Fitting a minibinder to a sigma factor

How does a small protein cover an oily surface that is ringed with charges? That is the problem posed by this site on a sigma-70 family RNA polymerase sigma factor from Bacteroidota. Its helices present leucines, isoleucines and phenylalanines, with lysines and glutamates close by, so a binder has both kinds of chemistry to meet.

The target sequence, possibly a single domain of the protein, is: MKLKDNNLSKSFLIQINQNTGILHKVSKIYFDGKEDREDVIQEMMYQLWHSFSTFNGNSKFSTWMYRVCINTALTYNRKNRKKIVITVPNIPDTIEVLDNDSLEESIVILMHCISKLTKLNKAIILLFFENLTYEEIASITGLSKSNVSVRLVRIKREIENNFNKSKGTDEEV

The starting binder, 81 residues long, is: DDDDDDDDDDDIEDLIKFARKAMKNGGDDPEEIIEKADEAMRKVRKRLSDPDIDEEERDKLDDLLMLLMWKAYQAEEKAQQ

The two are predicted to dock like this:
Amino acid sequence: MKLKDNNLSKSFLIQINQNTGILHKVSKIYFDGKEDREDVIQEMMYQLWHSFSTFNGNSKFSTWMYRVCINTALTYNRKNRKKIVITVPNIPDTIEVLDNDSLEESIVILMHCISKLTKLNKAIILLFFENLTYEEIASITGLSKSNVSVRLVRIKREIENNFNKSKGTDEEV
Amino acid sequence: DDDDDDDDDDDIEDLIKFARKAMKNGGDDPEEIIEKADEAMRKVRKRLSDPDIDEEERDKLDDLLMLLMWKAYQAEEKAQQ
Repeated sequence: MKLKDNNLSKSFLIQINQNTGILHKVSKIYFDGKEDREDVIQEMMYQLWHSFSTFNGNSKFSTWMYRVCINTALTYNRKNRKKIVITVPNIPDTIEVLDNDSLEESIVILMHCISKLTKLNKAIILLFFENLTYEEIASITGLSKSNVSVRLVRIKREIENNFNKSKGTDEEV
Repeated sequence: DDDDDDDDDDDIEDLIKFARKAMKNGGDDPEEIIEKADEAMRKVRKRLSDPDIDEEERDKLDDLLMLLMWKAYQAEEKAQQ
């Protein structure tokens, strides 16, 4: 048993190392503290390992991994009854733009806009940016494909509106 | 002569500089913005596939990738007008 676990753990680690970004993306979008992120990543790793022997390759490893990680994150929050406090990088209310700050400012603003989304809408936009199909997103989130499509339209509009407000463009029309 | 070899394993600062240039050089033409963002994303994804990347670099590059995808998406919507 333990010898099998060693060989299986090497195979598992290869797959995880090719997809470690998933752990960080999911933990970051749902949790703001380093300690909370480390804790949920450990829980994600446990759930992934525990389930790996049942992964058959019927879906992409990354799709399966997103499902496990997102469900773990949502369950972790519910179990602890913690409000998910979205990590907002410390953005000064007034950002003075330097030549190289515009890109970093845009990143910070985008992440802030995403942080305002509901837990489910965060999953949808994350999976959309990872190029998962609407069917895959629906399967992971438990929504219909049509509901995913409708929510994406709303999410994009909400991000756009909040992004423009954070840049200090037109407050009044 | 050999300066072109540097973009095989660019470090995070070089990738950030490339992405910044790509965003600025795209101007207002949606198709050009998409093309430049796609090139920048390809370089960032190549760096993210490196097993030696540390967690701080990965975190920054993931954020950069998300911004580039957002910008490409906005440009794609404009191009479909």

Every structure and outcome here comes from computer prediction, with nothing measured in a laboratory. The binder lays its third helix across the site, with its first helix at the edge. Each round edits one binder residue and compares the result with the working design, the best version so far.

What happens when a leucine in the third helix becomes aromatic? L67F is predicted to strengthen binding greatly, and it enters the working design. The phenylalanine sits against the same target residues as the leucine, L103, S106, I107 and L110, so the likely gain is a fuller fit to this mostly oily patch. Elsewhere, binder R20 reaches target L103, and binder E77 no longer lies near the like charge of target E160.

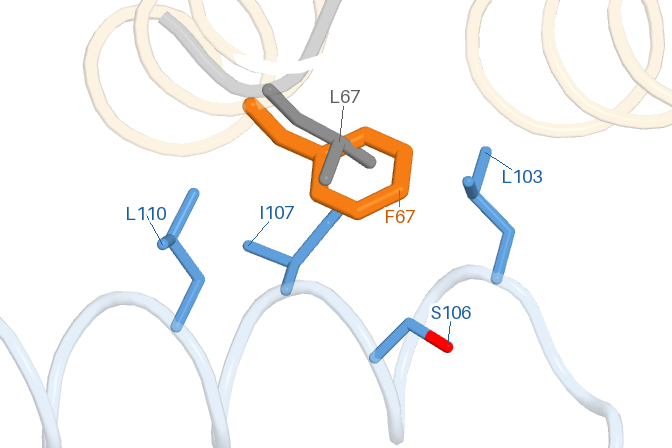
L67F beside target L103, S106, I107 and L110, with the old side chain gray, the new one orange and the target's residues blue. Each close-up shows one of several predicted models, with close polar atoms joined by dashes; the text counts only contacts that most of the models share.

How does a positive charge fare in the first helix? I16K leaves predicted binding about the same and is not kept. Lysine preserves the isoleucine's contact with target L103 and E104 and adds a salt bridge to E104. At the edge of an interface, water competes for both charges, which may be why the pairing earns nothing.

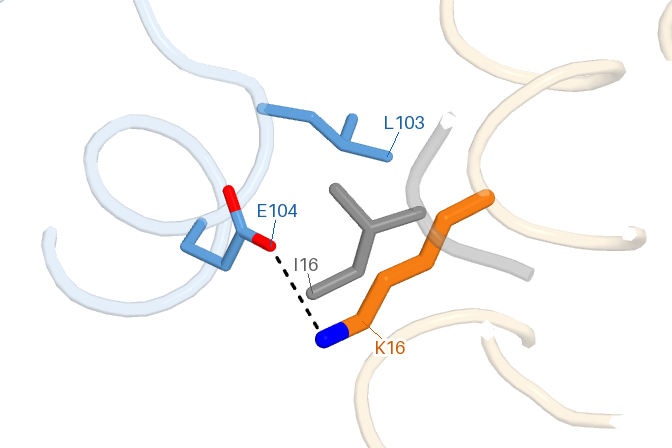
I16K with target L103 and E104.

What about an aromatic ring at position 64, also in the third helix? L64W is expected to hurt badly, so leucine stays. The leucine rests on target I107, while tryptophan touches both I107 and L103. The added contact does not explain the loss, though the large, rigid ring may be hard to accommodate here.

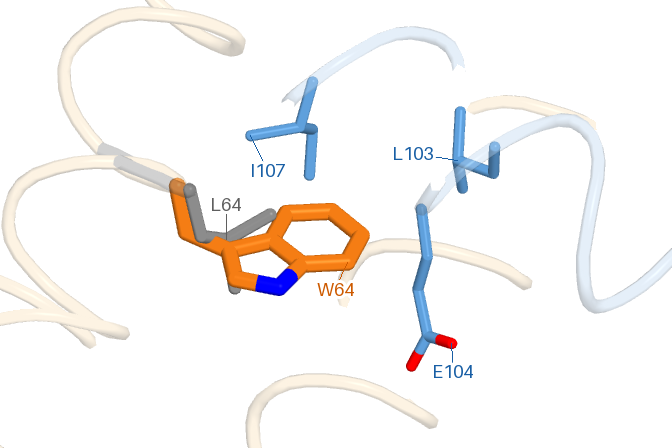
L64W with target L103, E104 and I107.

Suppose an arginine early in the third helix shrinks to serine: what follows? R58S is a poorer predicted binder and is dropped. Arginine lies against target H24, whereas serine makes no lasting contact with the target, probably for lack of reach. Binder D59 gains a backbone hydrogen bond to target K28, but binder D62 and Y73 lose contact with target K28 and F129, respectively.

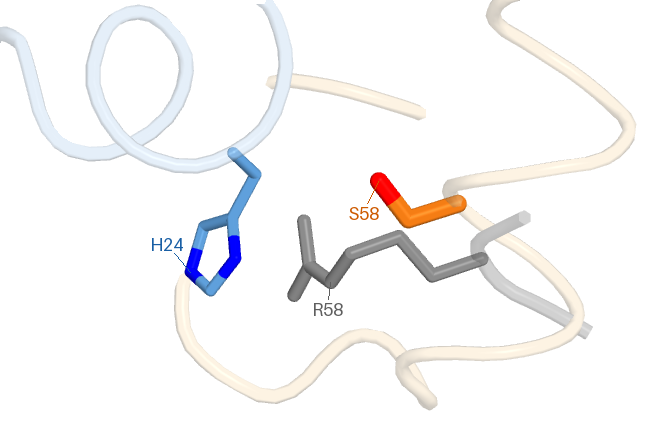
R58S with target H24.

What does a hydroxyl do on the ring at position 67? F67Y is expected to help, and tyrosine is carried forward. It meets target L103, S106, I107 and L110 just as phenylalanine did. A polar tip might suit a patch that includes a serine, but no new hydrogen bond appears, so the contacts leave the gain unexplained.

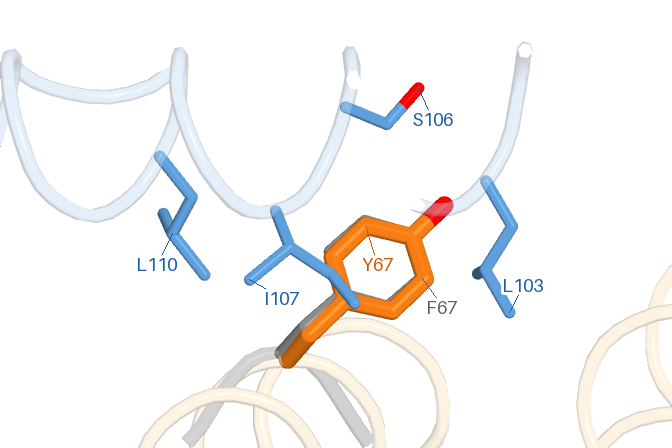
F67Y with target L103, S106, I107 and L110.

One turn along the helix, how does leucine compare with tryptophan? W70L is predicted to weaken binding severely and is set aside. The tryptophan spans target L110, F129, K156, I159 and E160; with leucine, the binder cannot be placed on the target with confidence. The broad ring probably anchors the interface by covering both oily residues and the carbon stems of charged ones, an area too wide for leucine.

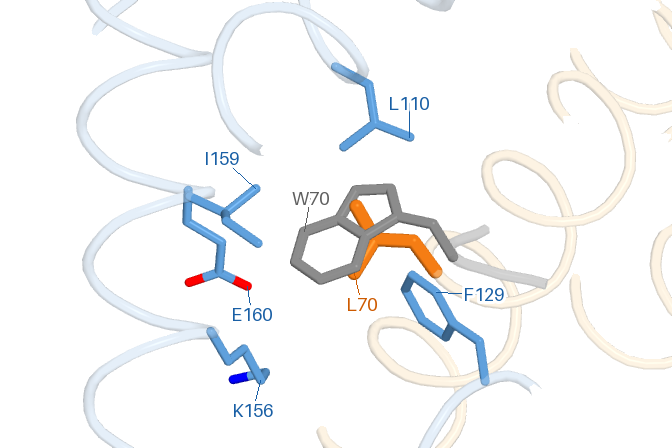
W70L with target L110, F129, K156, I159 and E160.

Back at position 58, what comes of a branched, nonpolar side chain? R58I is a much poorer predicted binder, and arginine remains. In the current working design, arginine both leans on target H24 and hydrogen bonds to it. Isoleucine keeps only the nonpolar contact. Taken with the serine result, this suggests the position needs length and a polar tip together.

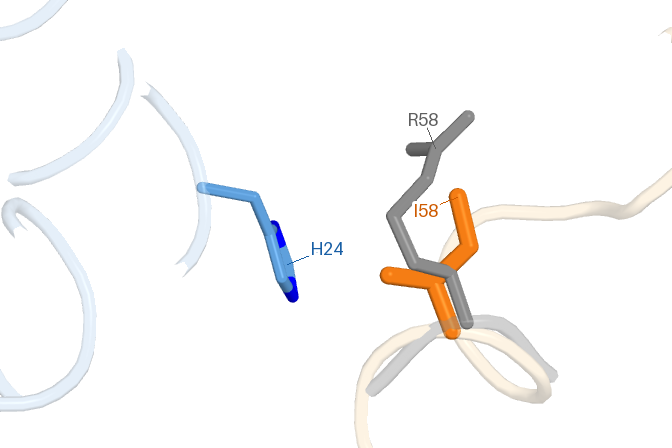
R58I with target H24.

How does a flexible chain compare with a ring late in the third helix? Y73M makes little difference to predicted binding, so tyrosine is retained. Tyrosine contacts target F128 and K156, and methionine reaches both of these as well as F129. Either side chain seems to supply enough nonpolar surface.

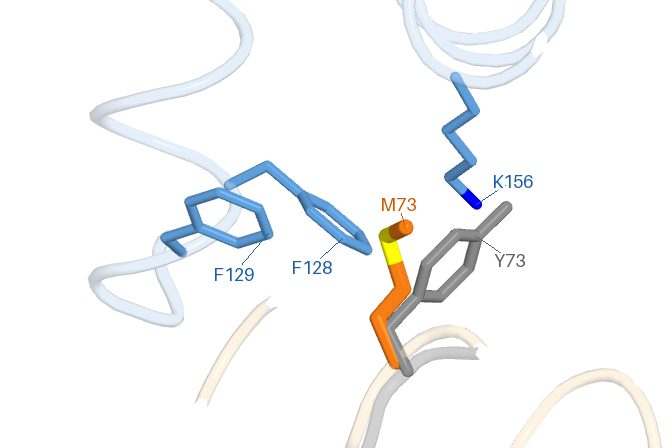
Y73M with target F128, F129 and K156.

What if position 67 carries a negative charge? Y67E is expected to hurt a great deal and is discarded. The tyrosine's contacts with target L103, S106, I107 and L110 vanish, and the binder shifts, leaving glutamate just grazing target F129. Binder D59 loses its salt bridge to target R37, while binder D63 and L64 leave target M111 and I107. The cost of burying a charge among oily residues probably drives the move.

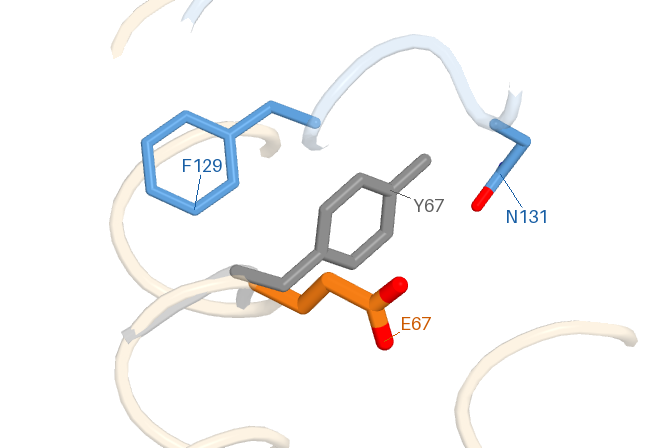
Y67E with target F129 and N131, the old binder overlaid on the new pose.

In the first helix, what is the effect of trading alanine for histidine? With A19H, binding is predicted to weaken sharply, so alanine stays. Alanine only brushes target L103. Histidine settles against it, but binder R20 loses its own contact with that leucine. The larger, more polar ring may crowd a spot that has little room to spare.

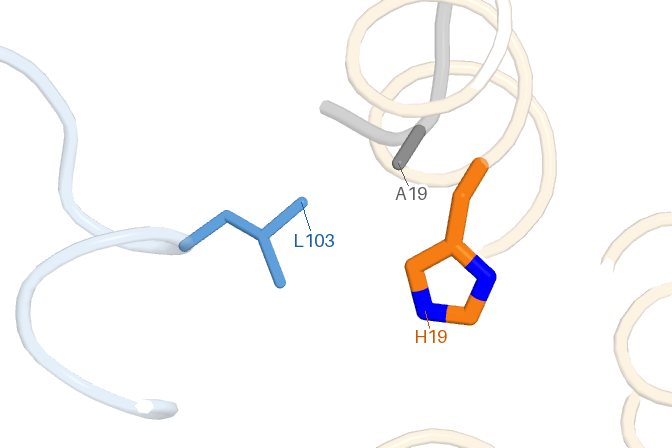
A19H with target L103.

And proline at position 16? I16P is a far poorer predicted binder and is not adopted. Isoleucine rests against target E104, whereas proline makes only a glancing contact with target L103. Proline lacks the backbone hydrogen that a helix uses for bonding, and since lysine was tolerated here, a distorted first helix is a plausible cause.

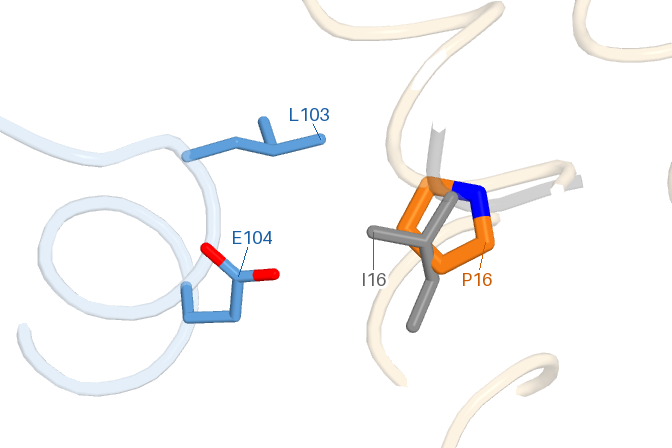
I16P with target L103 and E104.

What happens when a third-helix methionine gives way to an amide of similar length? M69Q is predicted to strengthen binding and joins the working design. Methionine simply lies against target F129. Glutamine keeps that contact and adds hydrogen bonds to the backbone of F129 and to target E130. Its stem and polar tip appear well matched to a place where oily surface meets polar groups.

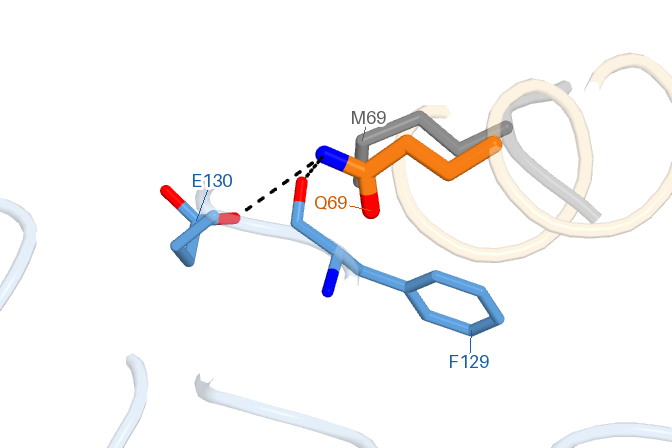
M69Q with target F129 and E130.

How does leucine compare with aspartate at position 62 of the same helix? D62L is expected neither to help nor to hurt, and aspartate is kept. Aspartate forms a salt bridge with target K25 and touches K28. Leucine gives up the bridge but lies along target H24, K25 and K28, so the wider nonpolar contact may roughly repay the lost charge pair.

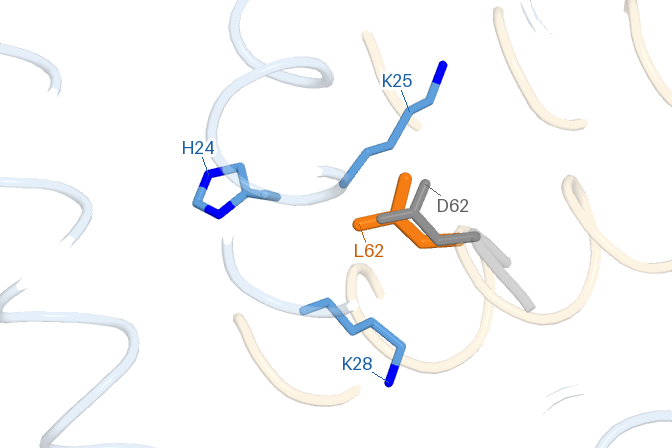
D62L with target H24, K25 and K28.

What does an aromatic ring do at position 66, in the middle of the third helix? M66F is about as good a predicted binder as the working design, which stays unchanged. Methionine already meets target M111, I114 and F129, and phenylalanine extends this to L126. Both suit the oily surroundings, and methionine may already cover most of what matters.

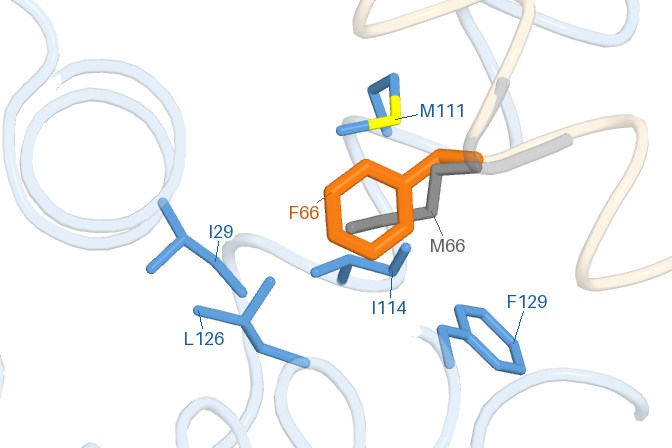
M66F with target I29, M111, I114, L126 and F129.

What if the acid near the end of the third helix is one carbon shorter? Predicted binding holds steady with E77D, and glutamate remains. Both side chains touch target K156 and form a salt bridge with it. The flexible lysine can presumably adjust to either length.

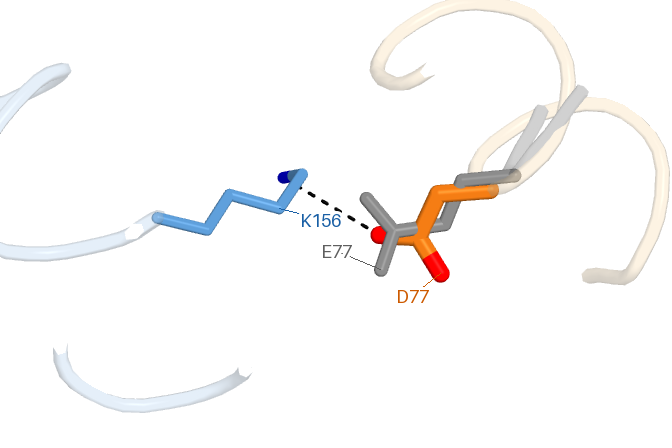
E77D with target K156.

What results when an arginine in the first helix becomes leucine? R20L is expected to hurt and is left out. Arginine lies against target L103 and forms a salt bridge with E104, while leucine holds no consistent contact with the target. Although leucine would suit L103 chemically, it seems too short to reach from here, and it has no charge to offer E104.

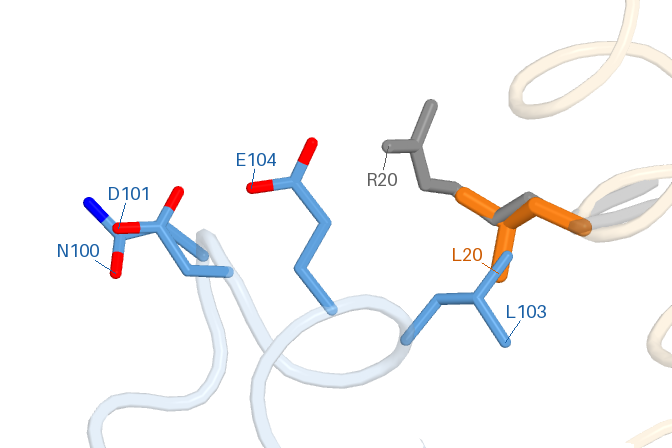
R20L with target N100, D101, L103 and E104.

The best design overall carries L67Y/M69Q, with the tyrosine reached by way of phenylalanine. It is a far better predicted binder than the starting design, and its interface is modelled with confidence.

Its sequence is: DDDDDDDDDDDIEDLIKFARKAMKNGGDDPEEIIEKADEAMRKVRKRLSDPDIDEEERDKLDDLLMYLQWKAYQAEEKAQQ

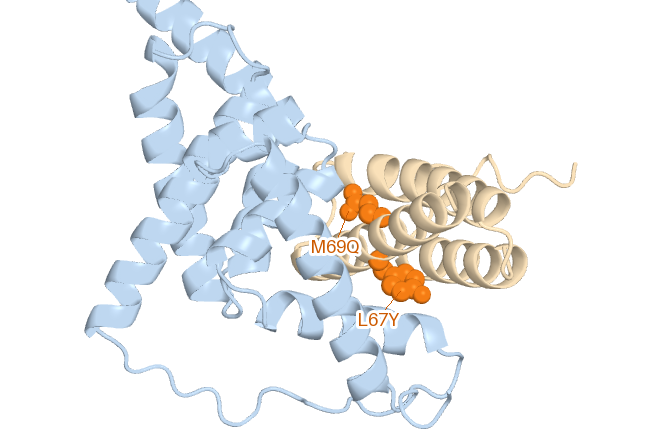
The whole final complex, with the target pale blue, the binder pale orange and the side chains that differ from the start as orange spheres.

So what does this target want from a binder? The predictions favor an aromatic core on the third helix. Position 67 does best with tyrosine against target L103, S106, I107 and L110, and position 70 calls for the breadth of tryptophan between target L110, F129 and I159. Beside that core, they favor glutamine at 69, hydrogen bonding to target F129 and E130. Farther out, they favor arginine at 58 for target H24 and at 20 for target L103 and E104.

Other binder positions look more forgiving, accepting isoleucine or lysine at 16, aspartate or leucine at 62, methionine or phenylalanine at 66, tyrosine or methionine at 73, and either acid at 77. The predictions argue against a negative charge at 67, leucine at 70, proline at 16 and shorter, uncharged replacements for either arginine. They also favor keeping alanine at 19 and leucine at 64, where larger side chains touch more of the target yet are expected to bind much more weakly.